The target is a probable nicotinate-nucleotide adenylyltransferase from Desulfobacterales.

Target sequence: MCADYSGQPKRVGLFGGTFNPIHLGHLRAVQKAAEGFALDRVYLIPSAVPPHKALEGIAQAEDRLEMTRLAVSDDPGLRVSDVELKRSGPSYTIDTVHHFRSVLPGDTEFCFIIGLDAFLEIDLWKSYRELFERIPFIVMIRPGYGDKDSMPALLEKLGSLLKSRITEGYQYSASQHGYVHAENQPIYIFDANFMDISSTKIRKQIKEGRSIRSLVPENVEYFIKTKGLFL

Starting minibinder sequence: SRTLAELLREDRRLERRKARLRRQLRESSSGRRRRELRRQIRKAENDGMSTRRMINLLRQELSRITGIPPADIRAQ

The two are predicted to dock like this:
């Protein structure tokens, strides 16, 4: 369902990430999630990184934001929000969720789209238990690829993580393809059919003088070369 | 195993239920009643999301079997 009479989306995905850089794997995965869950819009939300903790290879926040804007410019269902970059001080996902609920209509339906690796560390996030109470998750997975866990092994790992580090009471529902809870929002498991692309490999190829053609959109490639990023 | 027609009917029922609950929430001034209405709305929203996902998965499977594009699959 697209936006009704006001041009406002009804079903909205929130997809946070460093995007250092954003790449075609990110775009394909989020587009597949939007299709699979009938989302009207997905906001890609570049994370803040404190300047004093900037690791080698992390582009400035403004450049990561611009690359993300370039990457989604041809897809009207995808948008970029700079909300995490505008905050003074630390930026937390719980605050981002509250922001979107405050600026979009009250009947907007939200979900949070997250990669498996980030989800496995979610108990390090500020107010992570509140996130599970307030917003359903779509956890993007790639079962059985390379050294990745098979689907049964992955489901056992996730069930154990939820019980030991989040809360008891989640049960896997095969019919809903996710974990359900009596009080918390559901956690959907989604095979995003990931491309074999990672930001780490892109940055390594740039340092080695190798082409990144076909790994990022052409406008992002041009931006990277023009700005001299990741050298 | 639910049919496409059953899932589409369930999606419509959930849309109507959400509309009723949201109207009741706008009309309520009791804090306890409002919290209960919000809980019911969240459940209906989640059930709707799950139902729409099941519809999409079923259309993909029917498309593989029939060769008809998923968007053209109809309830029969």
């Amino acid at each position: 369902m697209c936006a009704d009479y006001s041009g406002q989306p009804k079903r909205v995905g929130l997809f946070g990430g460093t995007f250092n850089p954003i790449h075609l794997g990110h775009l394909r995965a989020v587009q597949k999630a939007a299709e699979g869950f009938a989302l009207d819009r997905v906001y890609l939300i570049p994370s803040a990184v404190p300047p004093h903790k900037a690791l080698e290879g992390i582009a400035q926040a403004e450049d990561r934001l611009e690359m993300t804007r370039l990457a989604v410019s041809d897809d009207p269902g995808l948008r970029v929000s700079d909300v995490e970059l505008k905050r003074s001080g630390p930026s937390y996902t719980i605050d981002t969720v509250h922001h979107f609920r405050s600026v979009l209509p009250g009947d907007t339906e939200f979900c949070f789209i997250i990669g498996l690796d980030a989800f496995l560390e979610i108990d390090l996030w500020k107010s992570y238990r509140e996130l599970f109470e307030r917003i359903p998750f779509i956890v993007m997975i790639r079962p059985g690829y390379g050294d990745k866990d098979s689907m049964p092994a992955l489901l056992e790992k996730l069930g154990s993580l939820l019980k030991s580090r989040i809360t008891e009471g989640y049960q896997y529902s095969a019919s809903q393809h996710g974990y359900v809870h009596a009080e918390n929002q559901p956690i959907y498991i989604f095979d995003a059919n990931f491309m074999d692309i990672s930001s780490t490999k892109i940055r390594k190829q740039i340092k080695e003088g190798r082409s990144i053609r076909s790994l990022v959109p052409e406008n992002v490639e041009y931006f990277i070369k023009t700005k001299g990023l990741f050298l | 195993s639910r049919t496409l027609a059953e899932l589409l009917r369930e999606d419509r029922r959930l849309e109507r239920r959400k509309a009723r609950l949201r109207r009741q929430l706008r009309e309520s001034s009791s804090g306890r009643r409002r919290r209960e209405l919000r809980r019911q709305i969240r459940k209906a929203e989640n059930d709707g999301m799950s139902t729409r996902r099941m519809i999409n998965l079923l259309r993909q499977e029917l498309s593989r079997i029939t060769g008809i594009p998923p968007a053209d699959i109809r309830a029969q």

All structures and binding outcomes here are computed predictions, not laboratory measurements.

Round 1. What is the expected binding outcome of making R22K, N46I and R53V in the starting binder, which serves as the first reference?

Result: Probably much diminished binding. In the reference, binder R22 on helix 1 forms a salt bridge with target E109. On helix 2, binder N46 hydrogen-bonds to target Q185, and binder R53 to the backbone of target H177 and I189. The variant cannot be placed reliably on the target, and no single change can be blamed. None is carried forward.

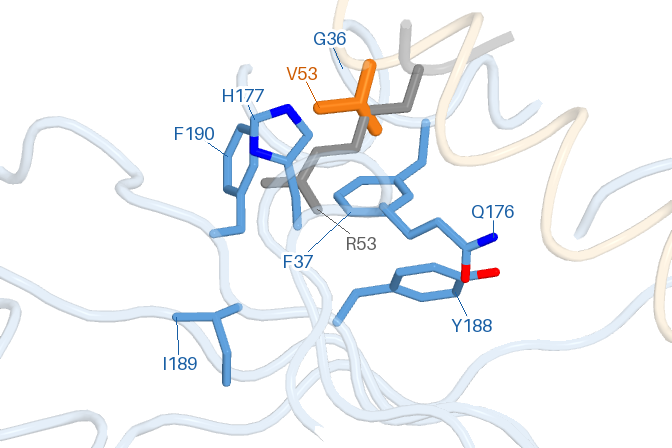
R53V near target F37, H177 and I189, with the old side chain in gray, the new one in orange and target residues in blue. Only one of the repeated predictions is pictured each time, with dashes for its possible hydrogen bonds; the discussion ignores those that don't recur across predictions.

Round 2. Is the R22N variant predicted to strengthen or weaken binding to the target?

Result: Predicted to weaken it greatly. Binder R22 lies against target D107, hydrogen-bonds to its backbone and pairs with target E109. With asparagine, no dependable bound arrangement emerges. One possibility is that this small polar side chain cannot cover the target's D107 loop as a larger one does. The reference stands.

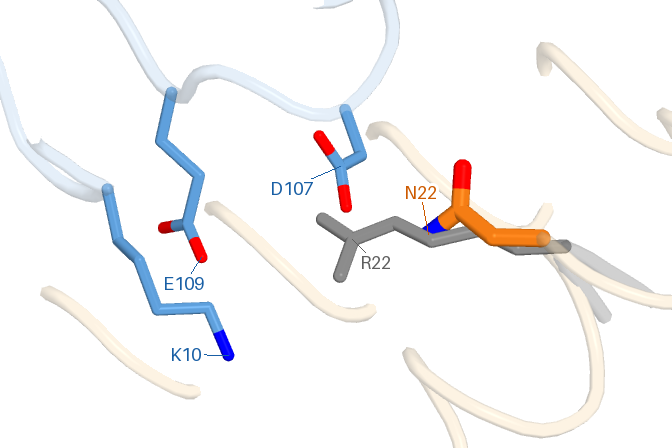
R22N beside target K10, D107 and E109.

Round 3. How does predicted affinity respond to N56D?

Result: Predicted affinity falls sharply. Binder N56, on helix 2, hydrogen-bonds to the backbone of target E35 and G36. Aspartate has nearly the same shape, but it cannot donate a side-chain hydrogen bond and would bring negative charge near target E35. That mismatch is a plausible cause, although the variant's own contacts are uncertain. The change is dropped.

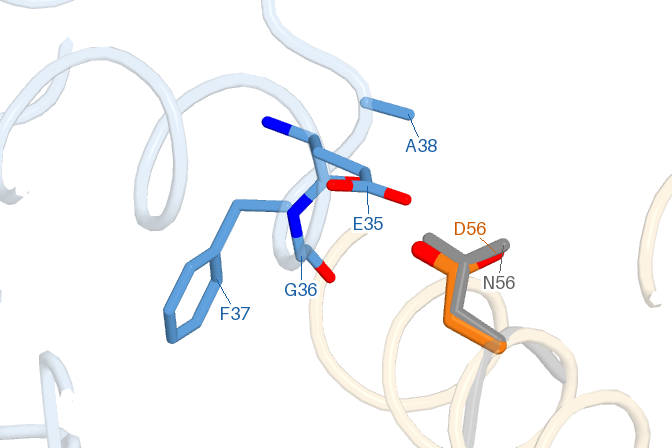
N56D, laid onto the reference's pose, near target E35, G36 and F37.

Round 4. Is the M49Y variant predicted to be a stronger or weaker binder than the reference?

Result: Much weaker, by prediction. Binder M49 extends from helix 2 into a hydrophobic patch formed by target F37, C111, I138 and Y188. The tyrosine variant finds no convincing fit. Flexible methionine can presumably adapt to a space that a rigid ring with a polar tip cannot, and it stays.

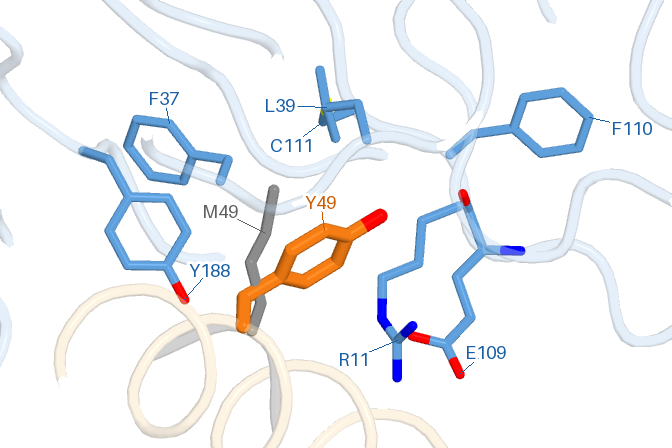
M49Y among target F37, C111 and Y188.

Round 5. R53V: keep or toss, on predicted binding?

Result: Keep; predicted binding improves. Valine retains the arginine's contact with target F37 and H177 but gives up its hydrogen bonds to the target backbone. Elsewhere, binder N56 settles against target G36, while binder R22 and N46 lose hydrogen bonds and binder M49 leaves target C111. These contacts do not readily explain the gain, though the aromatic surroundings may prefer an uncharged side chain. This variant becomes the reference.

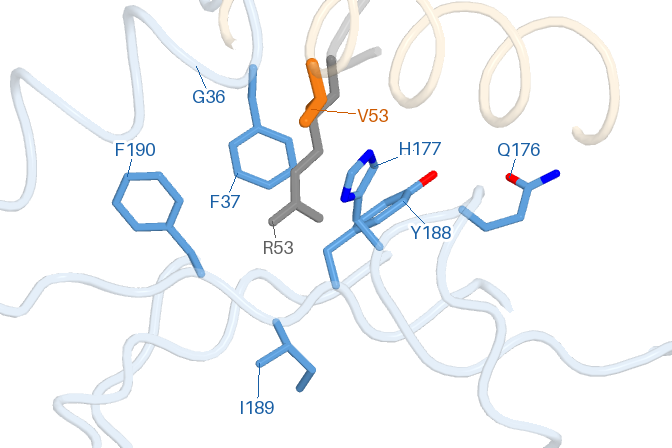
R53V with target F37, H177, I189 and F190.

Round 6. What is the expected binding outcome of L57D?

Result: Probably a large loss of binding. Binder L57, on helix 2, only grazes target H177, yet the aspartate variant has no trustworthy placement. So light a contact hardly accounts for the loss. Aspartate may be costly because it favors helices less than leucine does, or because it puts a charge at the interface rim. L57 is retained.

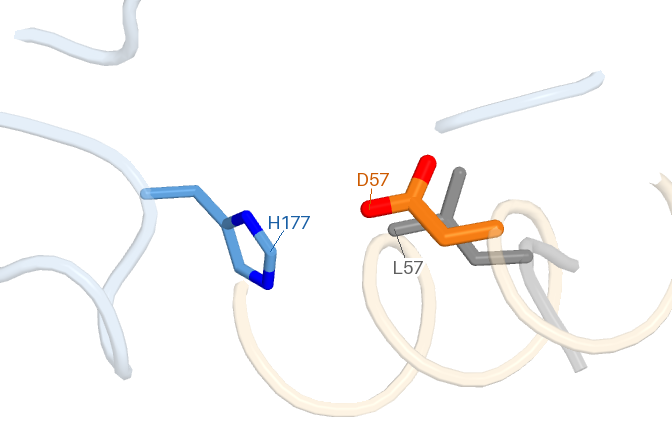
L57D next to target H177.

Round 7. Is the variant with R22H, N46Q and P69S predicted to strengthen or weaken binding?

Result: Neither; predicted binding stays about the same. Binder H22 still rests on target D107 but lacks the salt bridge to target E109. Binder Q46 stays against target P186 without the backbone hydrogen bond to target Y188. Binder position 69, in a loop, makes no lasting target contact with either residue. The lost polar links appear dispensable in this combination, and the reference is unchanged.

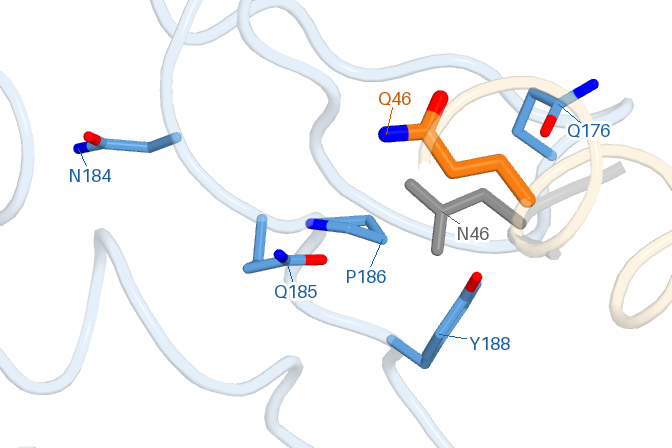
N46Q near target Q185, P186 and Y188.

Round 8. What happens to predicted affinity with R52L, M54V and L57R?

Result: Predicted affinity drops steeply. All three changes lie on helix 2. Binder R52 touches target R11 and A38 and pairs with target E109, while binder M54 and L57 merely brush the target loop around H177. The variant's position on the target is unresolved, and the effects of its changes cannot be separated. All are discarded.

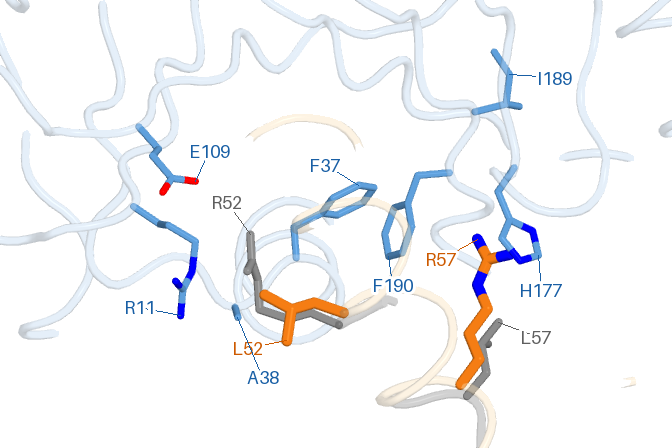
R52L and L57R with target R11, A38, E109 and H177.

Round 9. Is the variant with R22H alone expected to be a stronger or weaker binder than the reference?

Result: Neither; it is predicted to be about on par. Histidine again keeps the contact with target D107 and loses the salt bridge to target E109. Set beside R22N, which was made in a slightly different background, this suggests that covering target D107 matters more than the charge pair. The reference keeps R22.

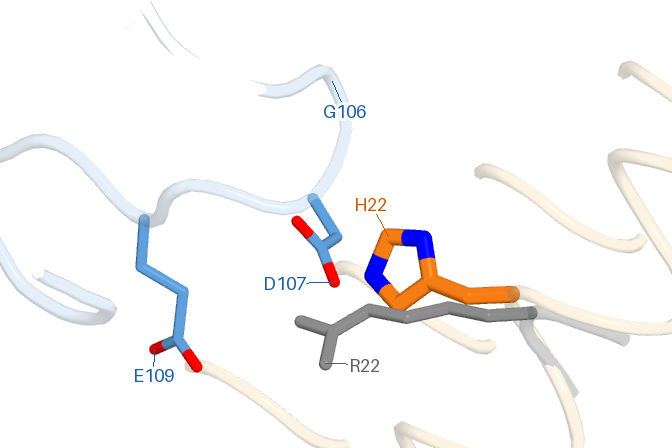
R22H beside target G106, D107 and E109.

Round 10. S50Y, N56H and L57N together: keep or toss, on predicted binding?

Result: Toss; predicted binding worsens greatly. In the reference, binder S50 on helix 2 hydrogen-bonds to target Q176, binder N56 sits against target G36, and binder L57 skims target H177. No reliable complex is modelled for the variant. Crowding by the tyrosine or loss of the nonpolar leucine could contribute, but none of the changes is isolated.

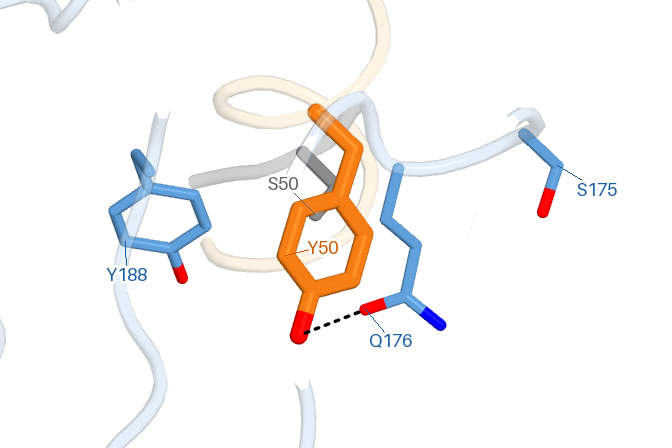
S50Y near target S175, Q176 and Y188.

Round 11. What is the expected binding outcome of R42H?

Result: Probably severely diminished binding. Binder R42, on helix 2, lies against Q185 in a target loop. Histidine is shorter and mostly neutral, so it may fail to supply the reach or charge needed here. With no clear bound arrangement for the variant, the size of the loss remains unexplained. R42 stays.

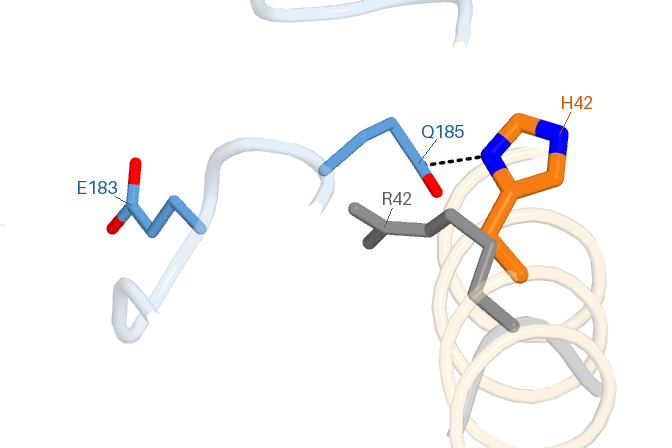
R42H alongside target E183 and Q185.

Round 12. Is the N56Y variant predicted to strengthen or weaken binding to the target?

Result: Predicted to strengthen it greatly. Where asparagine meets only target G36, tyrosine spreads across target E35, G36 and F190. Binder M49 also gains contact with target C111, P136 and I138, although binder R52 loses its salt bridge to target E109. The broad ring probably suits the surface that glycine leaves exposed on the target helix, and may help seat the methionine. This variant is the new reference.

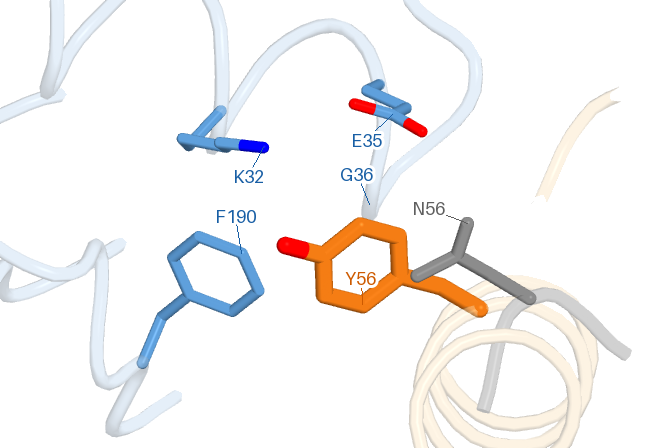
N56Y with target K32, E35, G36 and F190.

Round 13. How does predicted affinity respond to A19E, V53Y and M54Q?

Result: Predicted affinity rises. Binder Y53 keeps the valine's contacts with target F37 and H177, adds target Y188 and F190, and hydrogen-bonds to the backbone of target I189. Binder position 19, on helix 1, has no persistent target contact before or after, and position 54 remains marginal. Binder Y56 now reaches target K32, and binder R52 pairs with target E109 again. Fuller aromatic packing at position 53 is a reasonable explanation, but the gain can be credited only to the set. All three changes enter the reference.

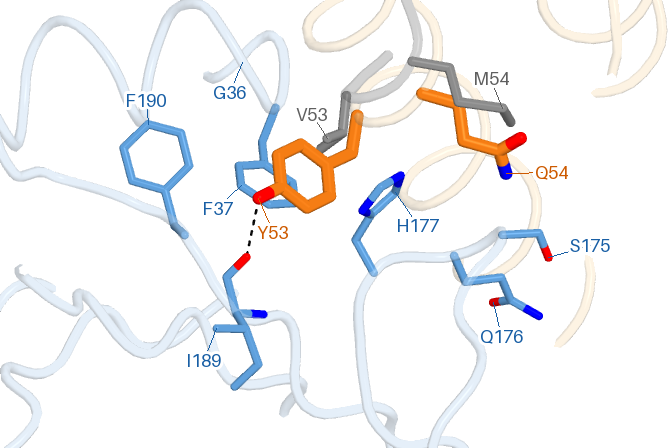
V53Y and M54Q near target F37, S175, Q176, H177, I189 and F190.

Round 14. Is the variant with M49K, S50T and R52Q predicted to be a stronger or weaker binder than the reference?

Result: Far weaker, as modelled. In the reference, binder M49 nestles among target F37, C111, P136, I138 and Y188, flanked by the polar links of binder S50 and R52. The variant cannot be positioned with confidence. Burying a lysine charge in that hydrophobic patch is a likely penalty, though the other changes may share the blame. The reference stands.

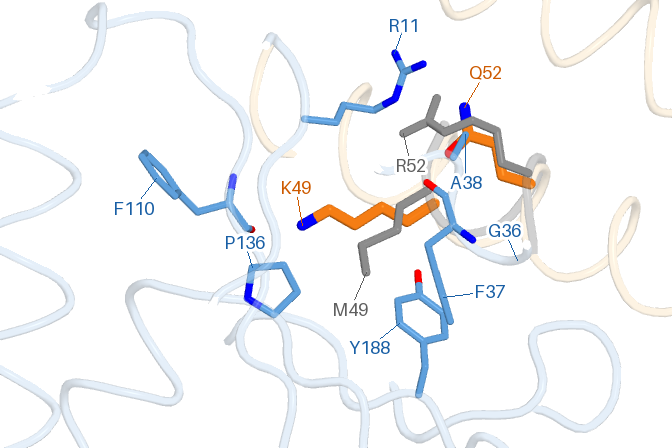
M49K and R52Q, laid onto the reference's pose, with target R11, F37, P136 and Y188.

Round 15. E45Q, Y53A and L57H together: keep or toss, on predicted binding?

Result: Toss; predicted binding is much worse. Binder Q45, on helix 2, still touches target E109, now without a like charge, and binder H57 still meets target H177. Binder A53, however, holds only target F37, losing the tyrosine's other ring contacts and its hydrogen bond. Binder Y56 also parts from target K32 and E35. The space left at position 53 looks like the main cost, although Y53A is not tested alone.

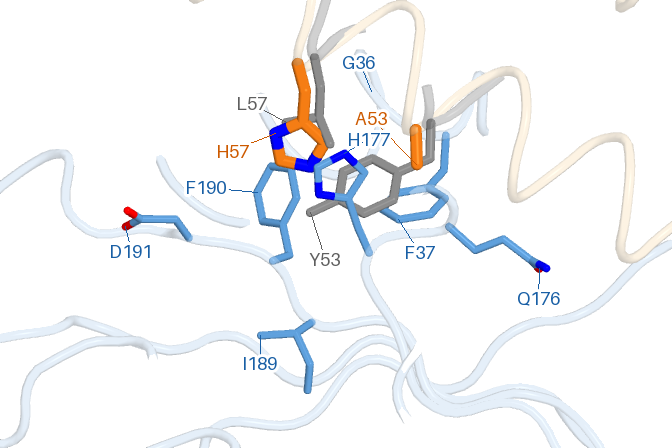
Y53A and L57H near target F37, H177, I189 and F190.

Round 16. What is the expected binding outcome of R52A?

Result: Probably unchanged binding. Binder R52 pairs with target E109 but also lies against the positively charged target R11. Alanine gives up both and touches target F37 instead, while binder E15 loses its salt bridge to target R11. Attraction and repulsion may roughly cancel for the arginine, which would explain why so small a residue can replace it. The reference keeps R52.

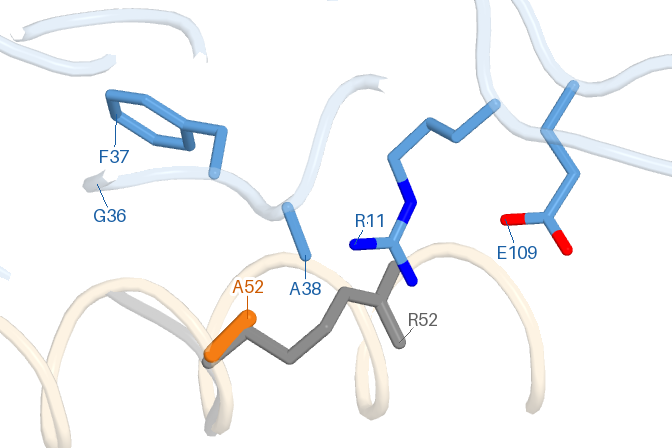
R52A among target R11, F37, A38 and E109.

Round 17. Is the S50R variant predicted to strengthen or weaken binding to the target?

Result: Neither; predicted binding holds about level. Arginine stays against target Q176 but loses the serine's hydrogen bond to it and the contact with target Y188. Binder Q54 gains a hydrogen bond to the backbone of target S175, while binder N46 loses its backbone bond to target Y188. These exchanges may offset one another, and the change is not adopted.

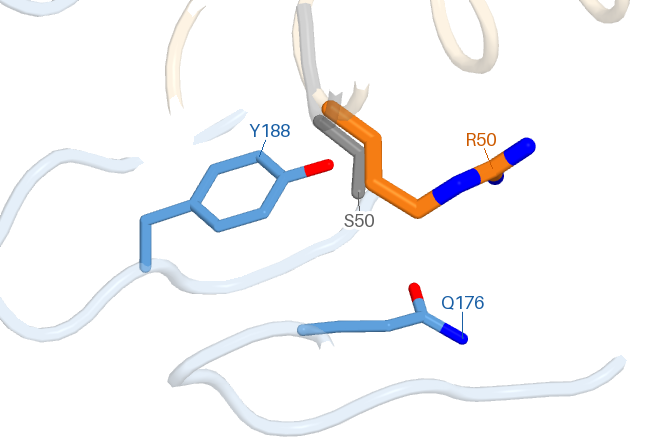
S50R beside target Q176 and Y188.

The best design overall is the reference from round 13. It differs from the start by A19E, R53Y, M54Q and N56Y, has a confidently modelled interface, and is predicted to bind far better.

Final sequence: SRTLAELLREDRRLERRKERLRRQLRESSSGRRRRELRRQIRKAENDGMSTRYQIYLLRQELSRITGIPPADIRAQ

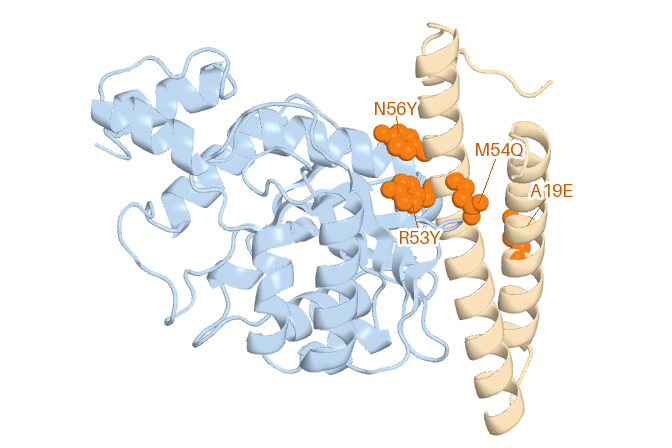
The whole final complex, with the target in pale blue, the binder in pale orange and the side chains that differ from the start as orange spheres.

The predictions favor an interface carried by uncharged side chains at binder positions 49, 53 and 56, along one face of helix 2. Position 49 does best with flexible, hydrophobic methionine in the patch around target F37, I138 and Y188. At position 53, valine improves on arginine, and the best design has a tyrosine reaching target F37, H177, Y188 and F190. At position 56, a tyrosine lying across target E35, G36 and F190 gives the clearest single gain.

Around this core, the predictions favor arginine at binder position 42, leucine at 57, and arginine or histidine at 22 to cover target D107. Binder positions 50 and 52 are more forgiving, accepting arginine and alanine respectively, so not every hydrogen bond or salt bridge needs preserving. The predictions argue against aspartate at binder position 56 or 57, tyrosine at 49, asparagine at 22 and histidine at 42. Lysine at 49 and alanine at 53 also look worth avoiding, though each is seen only alongside other changes.